Target, a DUF2520 domain-containing protein from Bacillota: MKAGFIGAGKVGFSIGKHLTAHGTEVSGYYSRTPESSRQAAEFTGSRQYMSLKQIAEDSDILFLSVCDSAIAPVWEQLKKLPLQNKLICHFSGVLSSGIFSDIERVHAYGYSVHPLFAFSDRYESYRHLADAFFTIEGNPEQIHSIEKIFNSCGNHTAVISSEAKVRYHAAAAVASNLYVGLAFLAEEMLQDCGFSPEAAHEALAPLIRGNAENIVSSGPVQALTGPVERNDTDTAAAHLSCLTGQEREIYRLLSLKVLQAAQQRHPDRDYREMKGVLQ

Starting minibinder: MKIKRFEAWFINKNGEEILLGIIELYIDDETGYIVKIIFISEEGKVFEYTLTPIERKATTYDDAFDIVSEKVYSDPELSSIVGPFALIEVREIN

Predicted complex (target, then binder):
Amino acid sequence: MKAGFIGAGKVGFSIGKHLTAHGTEVSGYYSRTPESSRQAAEFTGSRQYMSLKQIAEDSDILFLSVCDSAIAPVWEQLKKLPLQNKLICHFSGVLSSGIFSDIERVHAYGYSVHPLFAFSDRYESYRHLADAFFTIEGNPEQIHSIEKIFNSCGNHTAVISSEAKVRYHAAAAVASNLYVGLAFLAEEMLQDCGFSPEAAHEALAPLIRGNAENIVSSGPVQALTGPVERNDTDTAAAHLSCLTGQEREIYRLLSLKVLQAAQQRHPDRDYREMKGVLQ
Amino acid sequence: MKIKRFEAWFINKNGEEILLGIIELYIDDETGYIVKIIFISEEGKVFEYTLTPIERKATTYDDAFDIVSEKVYSDPELSSIVGPFALIEVREIN
Repeated sequence: MKAGFIGAGKVGFSIGKHLTAHGTEVSGYYSRTPESSRQAAEFTGSRQYMSLKQIAEDSDILFLSVCDSAIAPVWEQLKKLPLQNKLICHFSGVLSSGIFSDIERVHAYGYSVHPLFAFSDRYESYRHLADAFFTIEGNPEQIHSIEKIFNSCGNHTAVISSEAKVRYHAAAAVASNLYVGLAFLAEEMLQDCGFSPEAAHEALAPLIRGNAENIVSSGPVQALTGPVERNDTDTAAAHLSCLTGQEREIYRLLSLKVLQAAQQRHPDRDYREMKGVLQ
Repeated sequence: MKIKRFEAWFINKNGEEILLGIIELYIDDETGYIVKIIFISEEGKVFEYTLTPIERKATTYDDAFDIVSEKVYSDPELSSIVGPFALIEVREIN
């Protein structure tokens, strides 16, 4: 099964190299930006295509490595071609395979294929892509073929429904982007205690790094520490008493989630008073 | 600092190919990374995007042109000119 890439954005740039490095045949890249497709073809040892027609003819599976807003426009051009039995994919975390309008009329199979991975370096990211989960959604007839491609590269895969995509993407955002929000809040709190911005950042960095490493290695339940886990109601109450507004609500609501993890870790411990403090 | 310039071509609402403006990519000579993107429309509208150090390592030419395309479709005046399924086509200038 030959994989062609339409667009040479950061995701397809690295995934194409990941595929070739693990023995999956990559036909090449087409882009309206010839320099970008040239660089991607050179990096992957594949062909630069000069038209949608040529890359579609040579490929069994087509990956649209374009931004979310470009998926539908590219599809409108691509669907004018013979696509019988081809697999058509995009990499959006939020958009479903339903974006491929009228795909049944061209007898093709549509998928969304989302890597849970931060693409931070177009030449180095592929070296770590085997660690990434790929979440796949789309036509059930050929979904196993998509899974097999990534499983053969060492990737774990998960199949979800199109209806689950938004909640799936929100979960990824919680684990990544909202974590940035918590770090930002913690630095602000230390600055209110008299730290300079630089000192607040330096003071918290080892704590953030250590906690993240523990969560990754042992999971959030086993990595849990702190006053909620220890059932220290006096400390939790003291913290809440010094917080107001949005800051207090964030602390309280996250502590209720922490309490759920603590109950799971310590099912025989009585957290009723702690729950009362946090409510 | 190297500047590469591109003509940005779109399909208008009448199905005609139009030159919408000029894209300038500012490229660091030492790293080869794109550090800044400027788009100047034919009507004189300007927007600018400065990439953070994290973004620079990841951003391909296609990613940079996607940023321009997204700005065009989010701008009320420019989006009124271009077709709803038009894709940016770029042509490098010396």

Binding was never measured, and all structures and outcomes described here are computed predictions.

## Design 1: D63->W

The D63->W variant's predicted affinity sank far below that of the starting design. Binder D63, in helix 2, had rested against target G9 and K10 and hydrogen-bonded to the K10 backbone. Tryptophan kept only the packing against K10, and binder R56 lost its backbone hydrogen bond to target R122. The site appeared to suit a small hydrogen-bond acceptor better than a bulky ring.

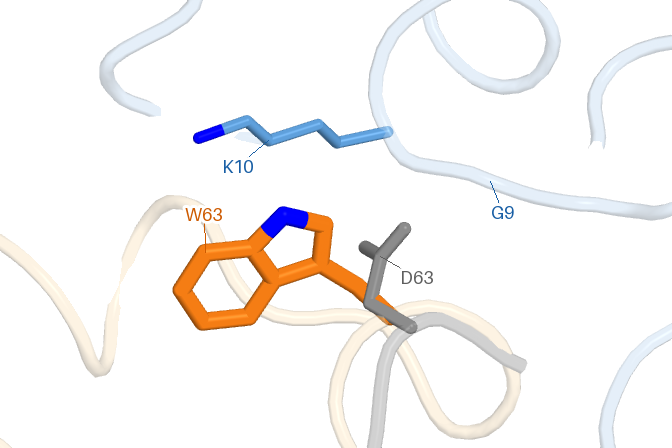
D63->W beside target G9 and K10, with the old side chain gray, the new one orange and target residues blue. In every panel, a dashed line is a polar contact in that particular model; the text goes by what most predictions agree on, which may be fewer bonds.

## Design 2: Y33->I + D62->L

The binder bearing Y33->I + D62->L was predicted to underperform the starting design by a wide margin. Binder D62 had hydrogen-bonded to target S31 and the A8 backbone, which a leucine side chain cannot do. The binder adopted a different pose, with L62 against target E35, S36, Q39 and R122, while its loop position 33 lost steady contact with R122. Losing the aspartate's bonds was a plausible cause, although neither change was tested alone.

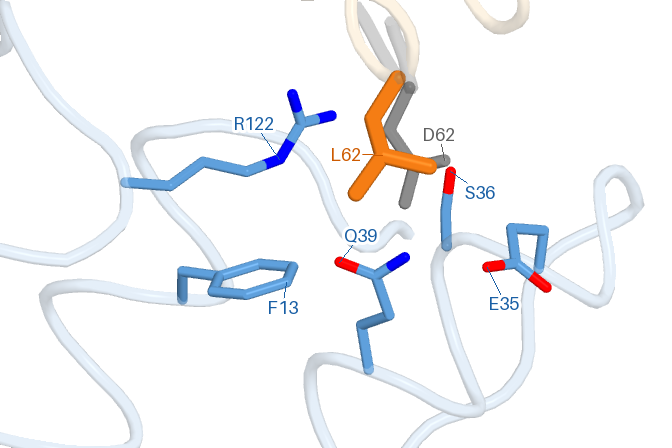
D62->L among target F13, E35, S36, Q39 and R122, with the old binder laid onto the new pose.

## Design 3: Y33->Q

As a result of Y33->Q, predicted affinity toward the target was gained. The binder's tyrosine had lain against target R122, whereas glutamine only grazed it, so the contacts did not explain the improvement. This design became the current lead.

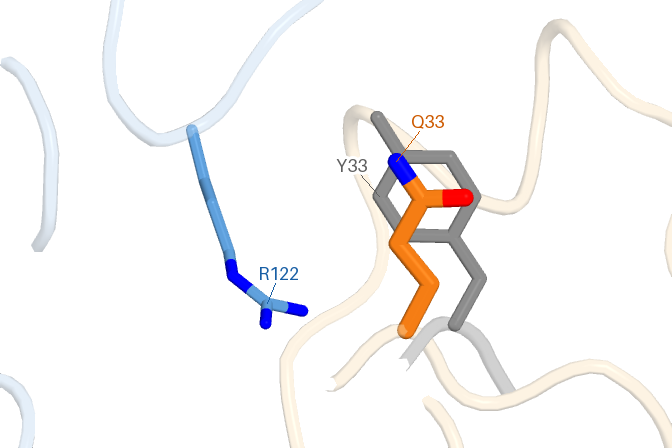
Y33->Q next to target R122.

## Design 4: A58->W + I88->E

The A58->W + I88->E variant's modelled affinity fell below that of the current lead. In binder helix 1, tryptophan kept alanine's contact with target S120 and also reached K10. In strand 5, glutamate formed a salt bridge with target R32 where isoleucine had made a backbone hydrogen bond. The new contacts brought no net benefit, and the loss could not be assigned to either change.

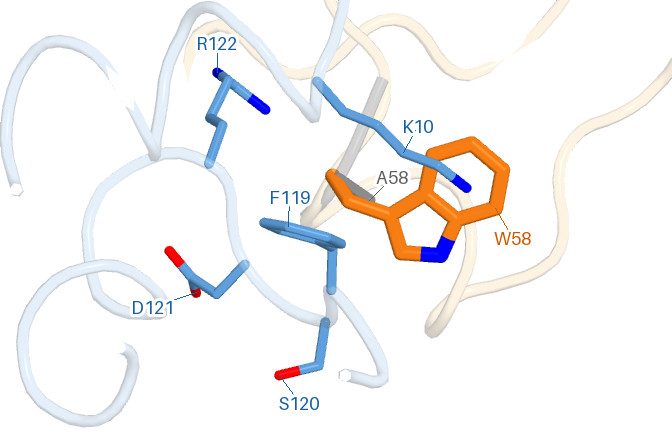
A58->W with target K10, F119, S120, D121 and R122.

## Design 5: T59->M + D62->E

The binder bearing T59->M + D62->E underperformed the current lead in the predictions. Binder position 59 retained its backbone hydrogen bond to target R122. In the lead, D62 hydrogen-bonded to target S31, T33, S36 and the A8 backbone. Glutamate preserved only the S31 bond, though it packed against A8 and G9 and formed a salt bridge with R32. The longer side chain may have fitted this polar pocket poorly despite its identical charge, but methionine could also have contributed.

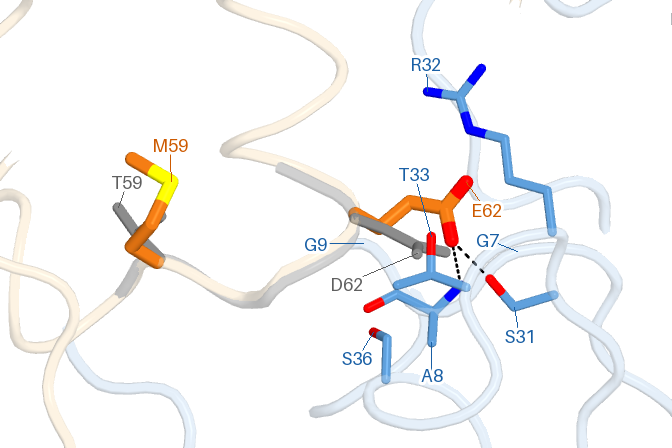
T59->M + D62->E with target G7, A8, G9, S31, R32, T33 and S36.

## Design 6: T60->N

As a result of T60->N, much predicted affinity was lost. Asparagine in this binder loop still hydrogen-bonded to the target A8 backbone and touched R122, but no longer met F13. Binder K57 also lost its packing against target D121 and its backbone-to-backbone bond with R122, and binder D62 lost its bond to target S36. Threonine's methyl group may have helped seat the loop and align its neighbors.

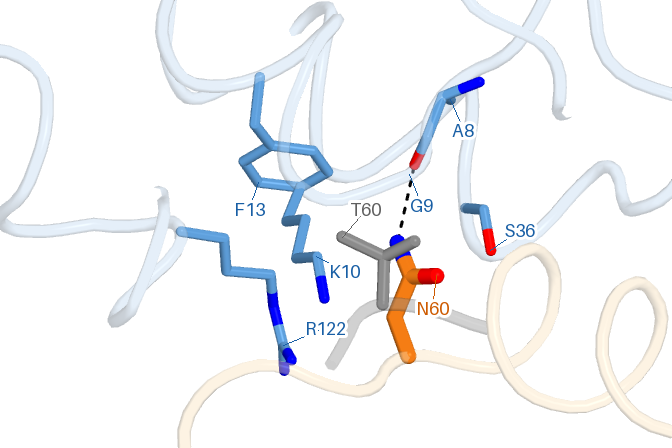
T60->N with target A8, G9, K10, F13, S36 and R122.

## Design 7: F65->N

The F65->N variant's expected affinity dropped far below that of the current lead. Binder F65, in helix 2, had leaned on target T33. With asparagine, the binder could not be placed reliably, so no new contacts could be read. A small polar amide probably could not replace the ring's broad nonpolar surface.

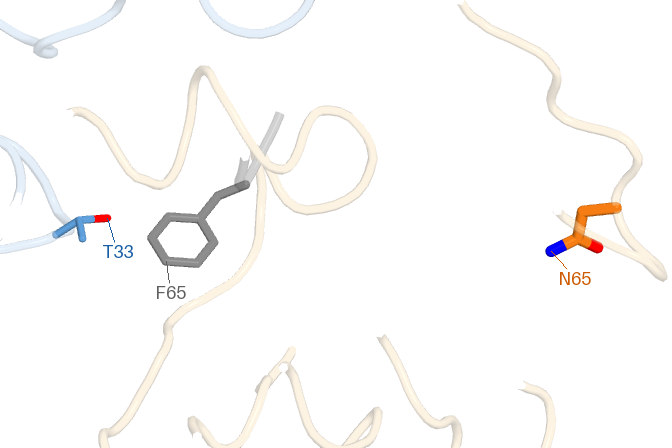
F65->N near target T33, with the variant laid onto the earlier design's pose.

## Design 8: A58->I

The binder bearing A58->I was predicted to fall far short of the current lead. Alanine had fitted against target S120, and the isoleucine variant yielded no dependable binding arrangement. Together with the earlier tryptophan design, this suggested a preference for a small residue, with isoleucine's branching near the backbone perhaps especially awkward in a helix.

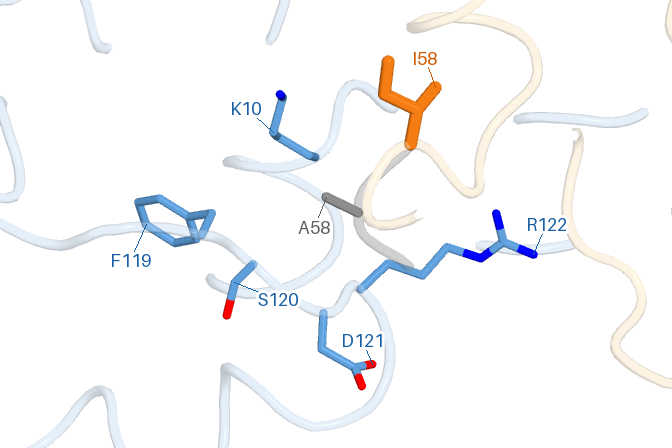
A58->I near target K10, F119, S120, D121 and R122, with the variant laid onto the earlier design's pose.

## Design 9: G83->T + I88->L

With G83->T + I88->L, predicted affinity was neither appreciably gained nor lost. Binder loop position 83 made no consistent target contact as either residue. At position 88, a backbone hydrogen bond to target R32 gave way to a marginal contact. The pair seemed tolerated, but the current lead was retained.

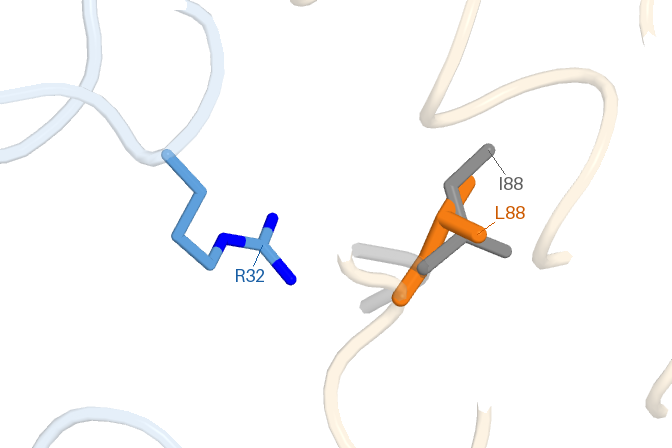
I88->L beside target R32.

## Design 10: Y61->L + I88->L

The Y61->L + I88->L variant's predicted affinity rose above that of the current lead. In binder helix 2, leucine packed against target E35 and S36, where tyrosine had met only E35. Binder L88 again only brushed target R32, and T59 lost its backbone hydrogen bond to target R122. Because I88->L had brought no gain alongside G83->T, a better fit at position 61 was the likelier explanation, though it was not isolated. Both changes were carried forward.

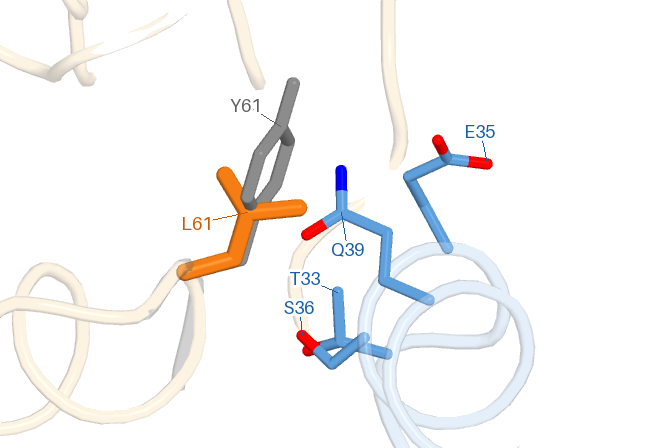
Y61->L with target T33, E35, S36 and Q39.

## Design 11: K4->R

The binder bearing K4->R outperformed the current lead in modelled binding. Lysine in binder strand 1 had made no lasting target contact, whereas arginine formed a salt bridge with target E35, probably helped by its longer reach and broader charged group. Binder T59 regained its bond to target R122, and binder E70 came against target C67. Binder E92 also approached the like-charged target E35, but any repulsion did not cancel the gain. This design became the current lead.

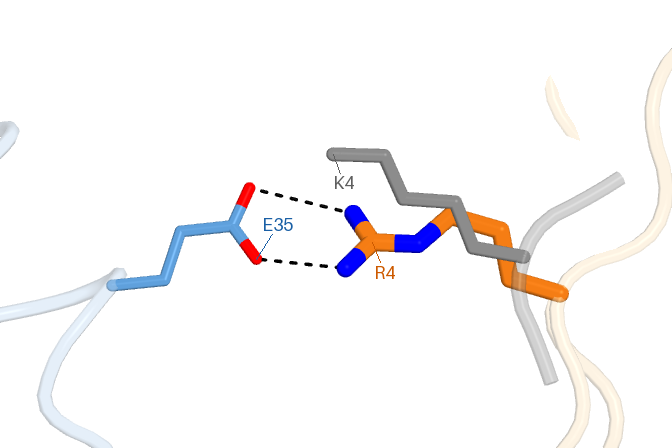
K4->R next to target E35.

## Design 12: T59->E

As a result of T59->E, computed affinity fell sharply. Glutamate kept the backbone hydrogen bond to target R122 and added another bond to that residue, but placed a negative charge beside target D121. Binder R56 traded its R122 bond for a backbone bond to target K10 and a salt bridge with D121, while binder K57 lost its D121 packing and backbone-to-backbone bond with R122. Charge repulsion may have driven this rearrangement.

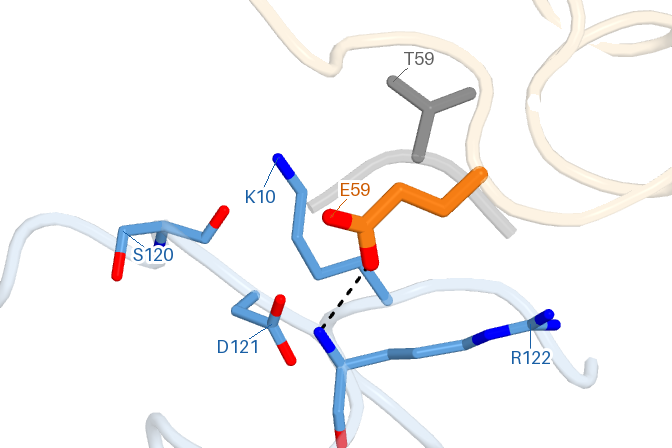
T59->E with target K10, S120, D121 and R122.

## Design 13: Q33->F + F85->L

The Q33->F + F85->L variant's predicted affinity stayed about level with the current lead. Phenylalanine at binder position 33 restored packing against target R122, and leucine at loop position 85 met target A72, P73 and E76 as phenylalanine had. That helical patch seemed not to require an aromatic ring, although the two changes could have offset each other. Neither was kept.

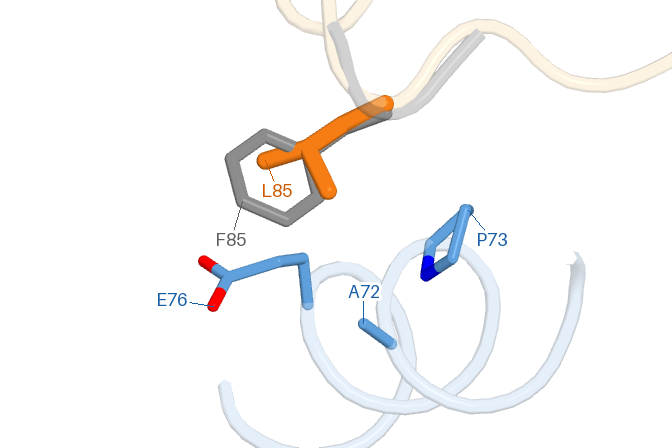
F85->L against target A72, P73 and E76.

## Design 14: A86->V

The binder bearing A86->V was predicted to underperform the current lead. Both residues at this loop position only skimmed target P73, so the local contacts did not explain the loss. Elsewhere, binder D62 gained a hydrogen bond to target T33, but binder K13 and D66 lost hydrogen bonds to target K80 and C67, respectively, and binder T60 no longer packed against target K10. The larger residue may have shifted the binder's seating.

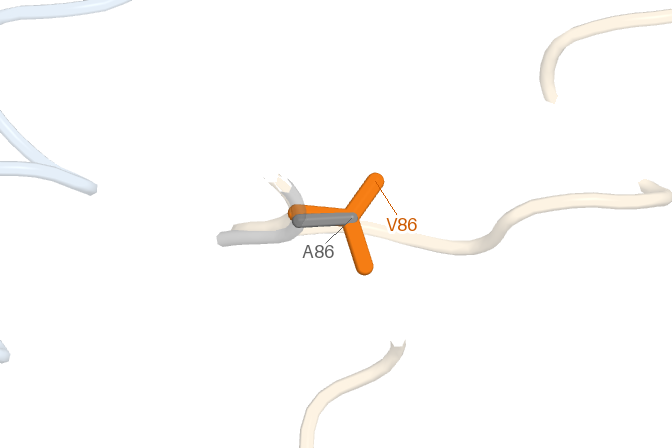
A86->V, with no target residue close enough to be drawn.

## Design 15: D63->H + F85->W

As a result of D63->H + F85->W, a great deal of predicted affinity was lost. Histidine touched target K10 but gave up aspartate's bond to its backbone and the contact with G9. Binder K57 also lost a backbone hydrogen bond to target R122. Tryptophan retained the contacts with target A72, P73 and E76. The resemblance to D63->W pointed toward position 63, without excluding a cost at position 85.

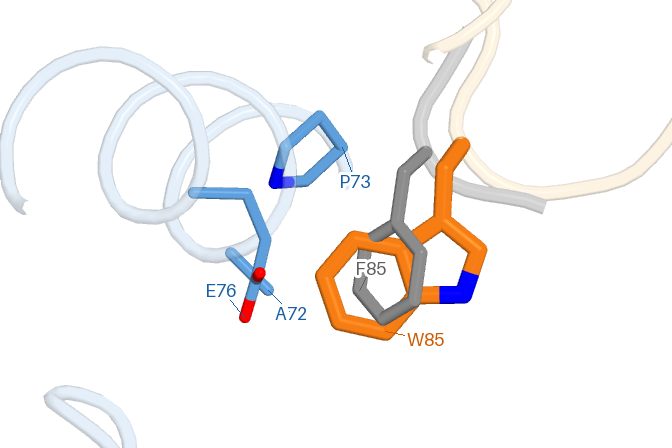
F85->W against target A72, P73 and E76.

## Design 16: L87->R

The L87->R variant's modelled affinity sank far below that of the current lead. Binder L87, in strand 5, had nestled among target R32, P73 and V74, and the arginine variant could not be positioned with confidence. A positive charge was probably ill suited to a largely nonpolar site bordered by the target's own arginine.

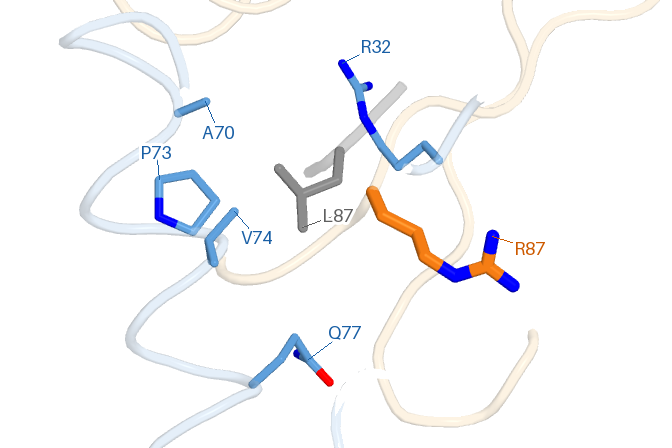
L87->R near target R32, A70, P73, V74 and Q77, with the variant laid onto the earlier design's pose.

## Best design and target preferences

Design 11, carrying K4->R + Y33->Q + Y61->L + I88->L, was the best overall. It was predicted to bind far better than the starting design, and its interface was modelled with confidence.

Final sequence: MKIRRFEAWFINKNGEEILLGIIELYIDDETGQIVKIIFISEEGKVFEYTLTPIERKATTLDDAFDIVSEKVYSDPELSSIVGPFALLEVREIN

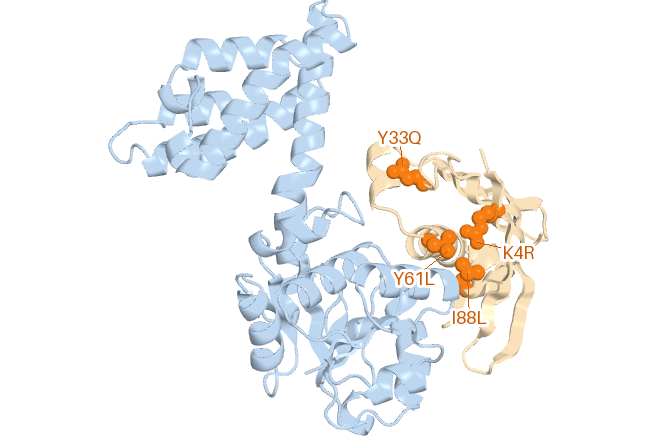
The whole final complex, with the target pale blue, the binder pale orange and side chains that differ from the start as orange spheres.

The predictions favored an interface centered on binder positions 56 to 66. Short aspartates were preferred at 62 and 63, where they hydrogen-bonded to the target backbone at A8 and K10 and to target S31 and S36. Threonine suited position 60, pairing a hydrogen bond with packing against target F13. A small alanine at 58 and an uncharged threonine at 59 suited the stretch whose backbone bonded to target R122.

Around this center, the predictions favored nonpolar side chains: binder F65 on target T33, binder L87 among target R32, P73 and V74, and phenylalanine or possibly leucine at 85. Arginine at binder position 4 was preferred opposite target E35, as was glutamine over tyrosine at 33 and, probably, leucine at 61. The changes they argued against were replacing either aspartate, enlarging positions 58 or 86, using asparagine at 60 or 65, and placing like charges beside target D121 or R32.